How does a small protein grip a surface made largely of alanines and a proline, which offer little to bury, and of arginines and other polar groups that are comfortable in water? That was the problem posed by this site on an antibiotic biosynthesis monooxygenase from Rhizobiaceae.

The target sequence was: MNQRRRSIGVHLRITCGPLEAESLLSALRDLQRSSRREPGNRMFDILQSSEHAGGFLVIEEFETEAALAAHRASNHFQRFKEATASLSLMIERFARV

The starting binder, 83 residues long, was: MVEEEVRRYAKIFEEAPKLAEPPDPKYDDELNDYLAELFREYGLSMEAYAVGVQIINEGVKNRAPLEAVKRALEAAAEALRGR

Here is the predicted structure of the unmutated complex.
Amino acid sequence: MNQRRRSIGVHLRITCGPLEAESLLSALRDLQRSSRREPGNRMFDILQSSEHAGGFLVIEEFETEAALAAHRASNHFQRFKEATASLSLMIERFARV
Amino acid sequence: MVEEEVRRYAKIFEEAPKLAEPPDPKYDDELNDYLAELFREYGLSMEAYAVGVQIINEGVKNRAPLEAVKRALEAAAEALRGR
């Protein structure tokens, strides 16, 4: 077994319009609930901007690349994509520098 | 290959009567929770867990009855334990 420090972090900023914020938050909460039950998930946090209702940060951590791949292949991830397909989202990914 | 492994277990539900309605989110939640339970009980590798994820995806696609997909997941977990 490798050390825990070899985990995989995923950091996203997701922005939508203010009228879409409730729908996006609901979809994110559903994804969070299911993701936190995945054997390889260490973290799935949602932060909403206190200044901009449509501004969200999603902070994820997975034990291994295989765990992240399983998450992205999951049906609950597919349902998230379907639930948000009609929303006008801007998604920014952040890498550690 | 993972595709052949998934197809083997998907046969368990391909002959089952299909759901009249598309599966709802509760269906997915129950299957994913069951798979997570199998992961812990059988000590599955993450690779074996991924096979289970694909079995669920096939079950959803084929509108398979919940219990038939659970049976396929259990069969896969039993076959893949310790691998």

All structures and binding effects here were computed, so they are plausible guesses rather than measurements.

At the start, the binder's helix 3 lay across target P39 and the stretch from A66 to N75. Its helix 2 and the preceding loop met target R37, P39, H76 and R79. Each variant made one or two swaps in the current lead, the best binder up to that point.

## Variant 1: D24E+A36R

D24E+A36R appeared to impair predicted binding. In the binder's loop, E24 lost the backbone hydrogen bond that D24 had made to target R79. On helix 2, A36 had rested against target P39, whereas R36 hydrogen-bonded to the backbone of target R37, bringing two positive charges close together. Binder N32 also lost its hydrogen bond to target H76. Either swap could have been responsible.

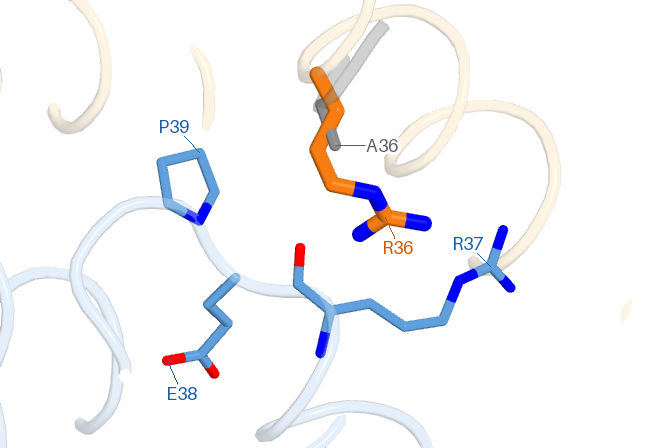
A36R near target R37, E38 and P39, with the old side chain in gray, the new one in orange and target residues in blue. Throughout, dashed lines are the polar contacts of just the one model drawn; a bond that most other predictions lack is treated as absent in the text.

## Variant 2: Y49F+N57Q

With Y49F+N57Q, binding was predicted to be far poorer. On binder helix 3, Y49 had touched target P39 and A70, while N57 had hydrogen-bonded to the backbone of target A73 and N75. One swap removed a hydroxyl and the other lengthened an amide side chain, but no reliable complex emerged to show which mattered.

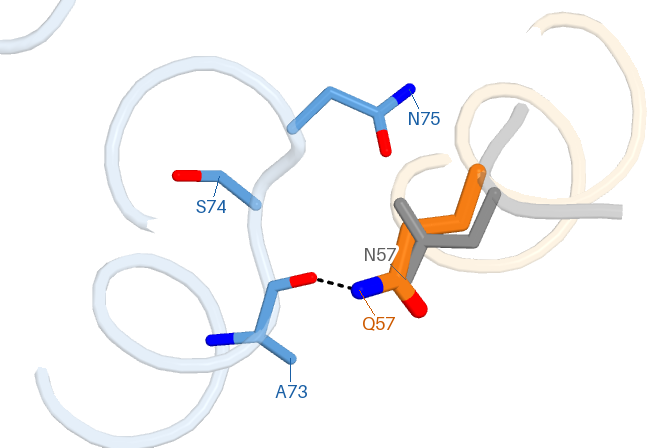
N57Q beside target A73, S74 and N75.

## Variant 3: D33G+Y49F

Here D33G+Y49F sharply lowered modelled binding, and the binder could not be placed with confidence. Glycine removed the carboxylate that had paired with target R37 and may have loosened helix 2, though its effect could not be separated from that of Y49F.

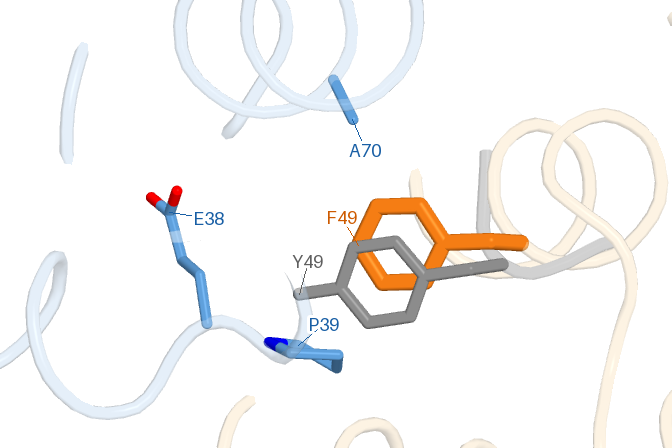
Y49F, with the variant laid onto the earlier design's pose, near target E38, P39 and A70.

## Variant 4: N32F+Y49F

When N32F+Y49F was assessed, the binder fell far below the current lead in the prediction, again without a trustworthy pose. Phenylalanine could not supply the hydrogen bond from binder N32, on helix 2, to target H76. Still, the recurring Y49F was becoming a suspect.

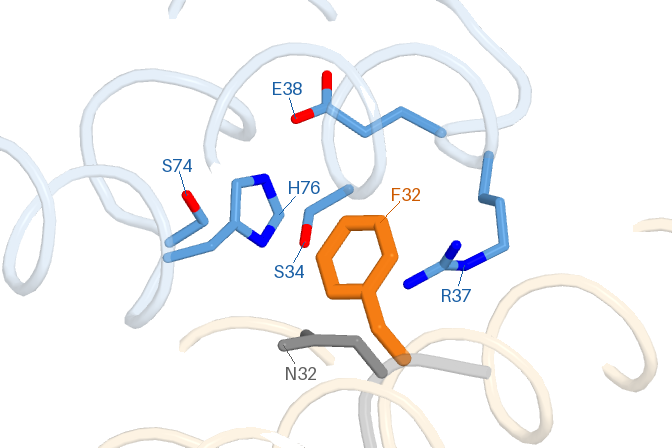
N32F among target S34, R37, E38, S74 and H76.

## Variant 5: A36Y+N57H

A36Y+N57H appeared to weaken predicted binding greatly. Rings replaced a methyl group beside target P39 and a compact amide that had bonded to the target backbone. Crowding at either place was plausible, but the modelled complex was too uncertain to confirm it.

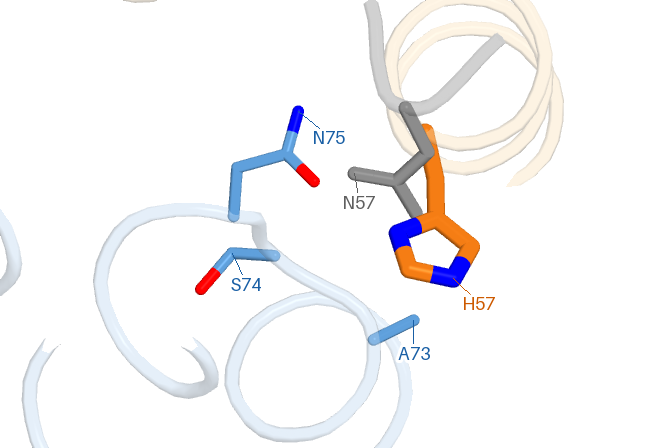
N57H next to target A73, S74 and N75.

## Variant 6: P25K+A50L

With P25K+A50L, binding was expected to be better, and this variant replaced the starting design as the current lead. On helix 2, P25 had leaned on target R79, while K25 reached target D30, an opposite charge. On helix 3, A50 had made no consistent contact, while L50 met target A70. Leucine probably bridged a gap between two short side chains, although the gain belonged to the pair of swaps.

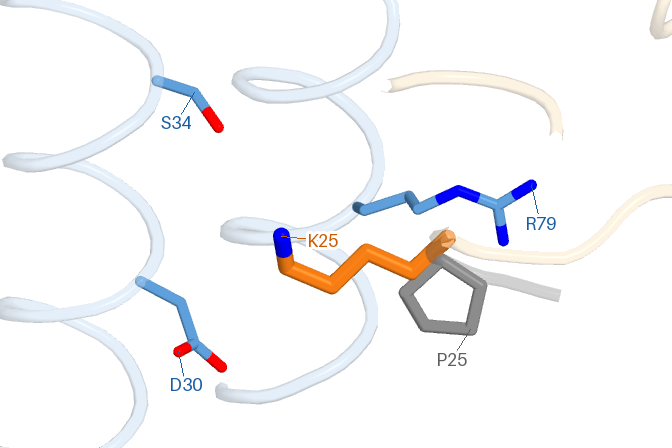
P25K with target D30, S34 and R79.

## Variant 7: D28E

Here D28E kept computed binding steady. The longer acid on helix 2 retained the salt bridge to target R79 and still touched target N75, but no longer hydrogen-bonded to it. Binder E47 gained contact with target A66, while binder D24 lost its backbone bond to R79. These exchanges seemed to cancel, and the swap was set aside.

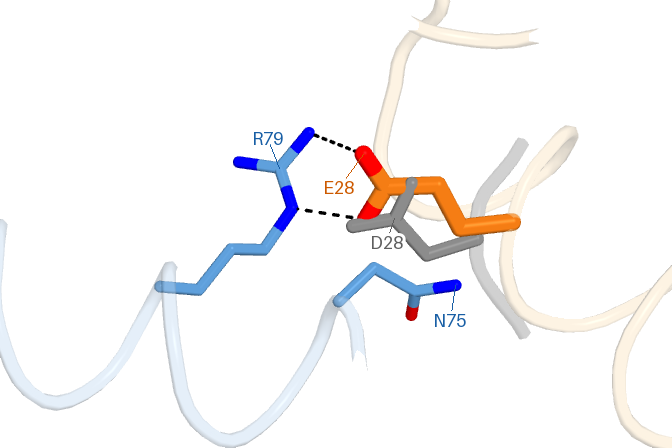
D28E beside target N75 and R79.

## Variant 8: D28Q+Y49F

Assessed with D28Q+Y49F, the binder was predicted to underperform the current lead by a wide margin. Glutamine removed a charge facing target R79, and phenylalanine again removed the hydroxyl from the ring beside target P39 and A70. No dependable structure was available to explain the loss.

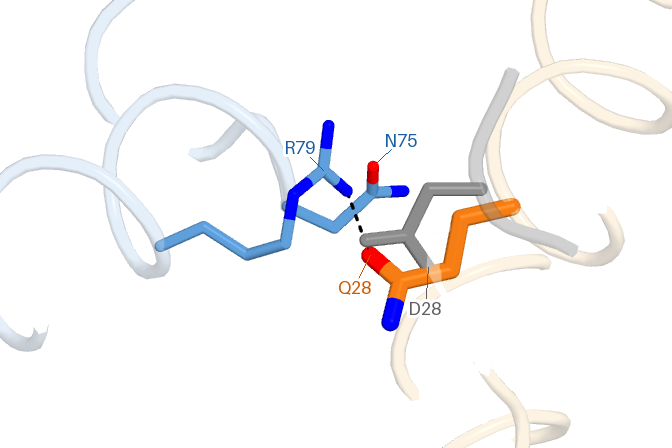
D28Q beside target N75 and R79.

## Variant 9: D24E+D28Q

D24E+D28Q appeared to leave predicted binding about the same, and neither swap was kept. Binder E24 lost steady contact with the target, while Q28 replaced the salt bridge to target R79 with a hydrogen bond. Binder D29 now paired with that arginine, perhaps compensating. Since D28Q was tolerated here, Y49F looked the likelier cause of the previous result.

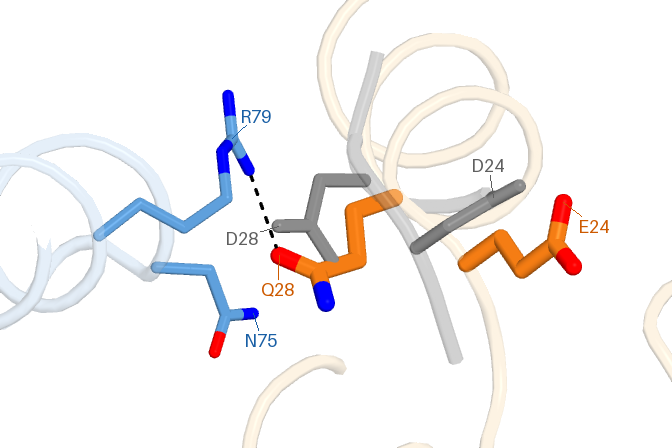
D28Q and D24E with target N75 and R79.

## Variant 10: Y49H

With Y49H, binding was expected to be comparable, so the current lead stood. Histidine stayed against target P39 but let go of target A70. Binder E47 gained target A66, while binder M46 lost target A67 and binder D28 lost its hydrogen bond to target N75. A smaller, polar ring apparently sufficed.

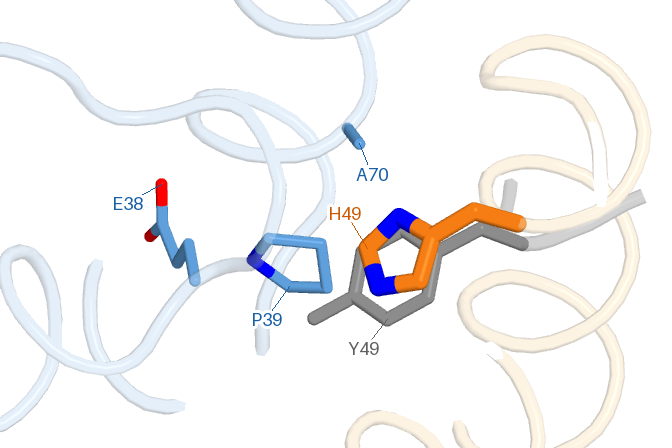
Y49H near target E38, P39 and A70.

## Variant 11: A36M+V60I

Here A36M+V60I lowered modelled binding. M36 touched target P39, as alanine already had, and on helix 3 the larger I60 only grazed target N75, where valine had sat closely. Binder K25 left target D30, and binder D28 loosened its hold on target N75 and R79. Added bulk at either position may have disturbed the fit.

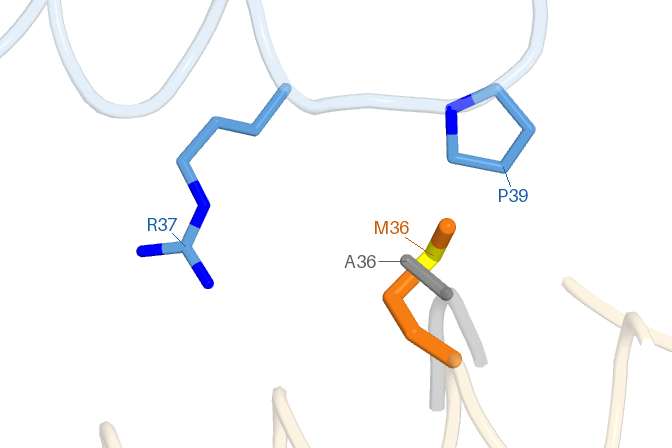
A36M beside target R37 and P39.

## Variant 12: Y49S

When Y49S was assessed, the binder trailed the current lead badly in the prediction and found no convincing pose. Serine kept a hydroxyl but lacked the ring that had covered target P39 and A70. With histidine tolerated and every Y49F variant faring poorly, the position seemed to need both a ring and a polar group, although the contacts revealed no hydrogen-bond partner for it.

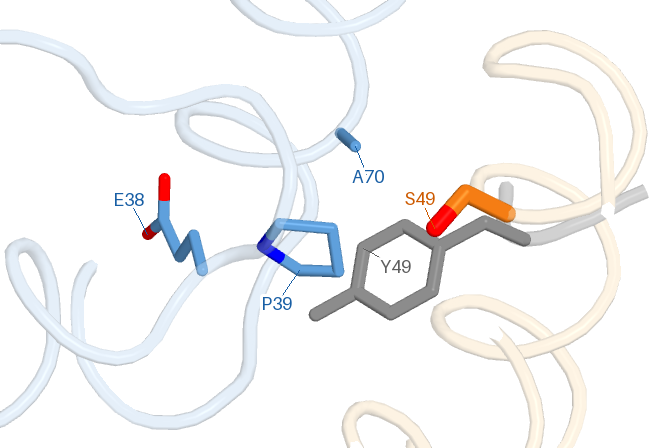
Y49S near target E38, P39 and A70.

## Variant 13: Q54L

Q54L appeared to improve predicted binding and joined P25K+A50L in the current lead. Like glutamine before it, this leucine on helix 3 only brushed target A73, so its own contacts did not explain the gain. Elsewhere, binder E47 met target A66 and binder N57 gained a hydrogen bond to target N75, while binder K25 and D28 lost contacts. Helix 3 may have settled differently against the target.

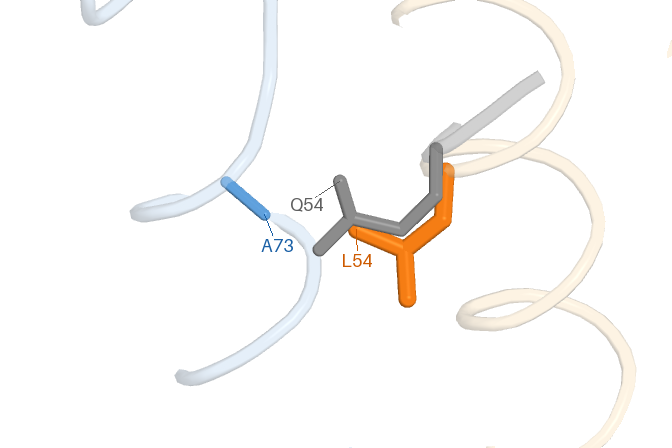
Q54L next to target A73.

## Variant 14: L54A

With L54A, binding was predicted to be far poorer, so leucine stayed. Alanine no longer reached target A73, and binder M46, E47 and L50 lost contact with target G40, A66 and A69, respectively. Added contacts from binder D28 and D33 did not compensate. This suggested that a large nonpolar side chain at 54 helped to seat the rest of helix 3.

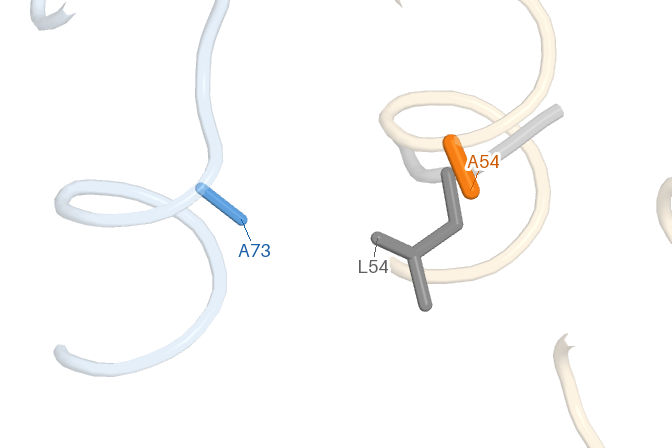
L54A next to target A73.

## Variant 15: P23E+N57M

Here P23E+N57M lowered computed binding steeply. In the binder's loop, E23 formed a salt bridge with target R79, which proline had scarcely reached. M57 still touched target N75 but gave up the hydrogen bonds to that residue and to the backbone of target A73. Their loss probably outweighed the new charge pair, though removing the proline might also have hurt.

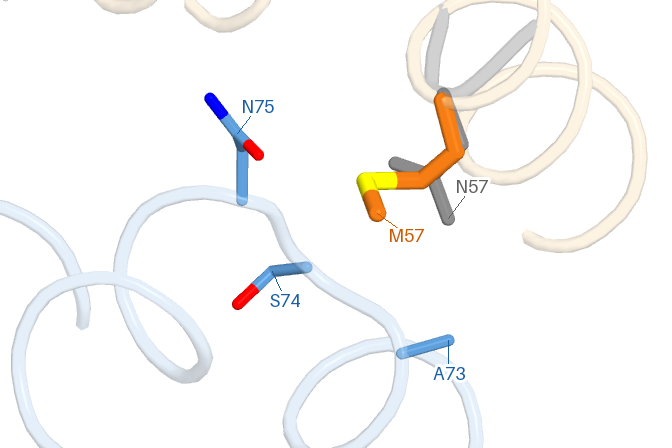
N57M beside target A73, S74 and N75.

## Variant 16: D28E+A36I

Assessed with D28E+A36I, the binder was predicted to outperform the current lead, and both swaps were kept. E28 preserved the salt bridge and N75 contact while also lying against target R79. I36 spanned target R37 and P39, where alanine had met only the proline. Binder K25 also reached R79, as binder D24 lost its backbone bond there. D28E alone had been neutral in an earlier lead, which hinted at a role for isoleucine without isolating it.

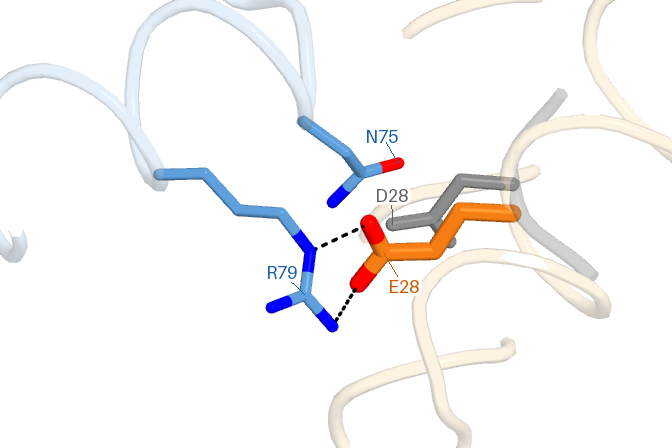
D28E with target N75 and R79.

## What the target asked for

That variant was the best overall. It carried P25K+D28E+A36I+A50L+Q54L, had a confidently modelled interface, and was predicted to bind far better than the starting design.

Its sequence was: MVEEEVRRYAKIFEEAPKLAEPPDKKYEDELNDYLIELFREYGLSMEAYLVGVLIINEGVKNRAPLEAVKRALEAAAEALRGR

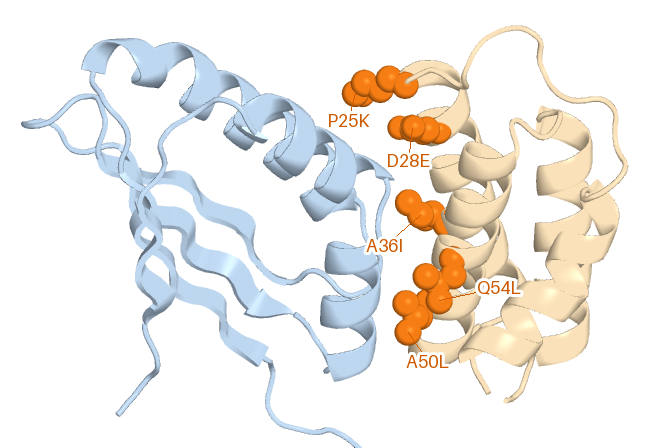
The final complex, with the target in pale blue, the binder in pale orange and side chains that differ from the start as orange spheres.

The predictions favored a nonpolar binder face over the target's small residues. Binder I36, F39, M46 and Y49 gathered around target P39, while binder L50 and V53 covered target A69, A70, A73 and S74, apparently supported by L54. Polar anchors completed the interface: binder D33 paired with target R37, binder E28 paired with target R79, and the short amide of binder N57 hydrogen-bonded to target N75 and the A73 backbone.

Binder position 28 accepted either acid and, in one pairing, glutamine, whereas position 49 seemed to need a polar ring, tyrosine or histidine. The clearest swaps to avoid were serine at 49 and alanine at 54. On the weaker evidence of paired swaps, the predictions also disfavored phenylalanine at 49, glutamine, histidine or methionine at 57, and arginine, tyrosine or methionine at 36.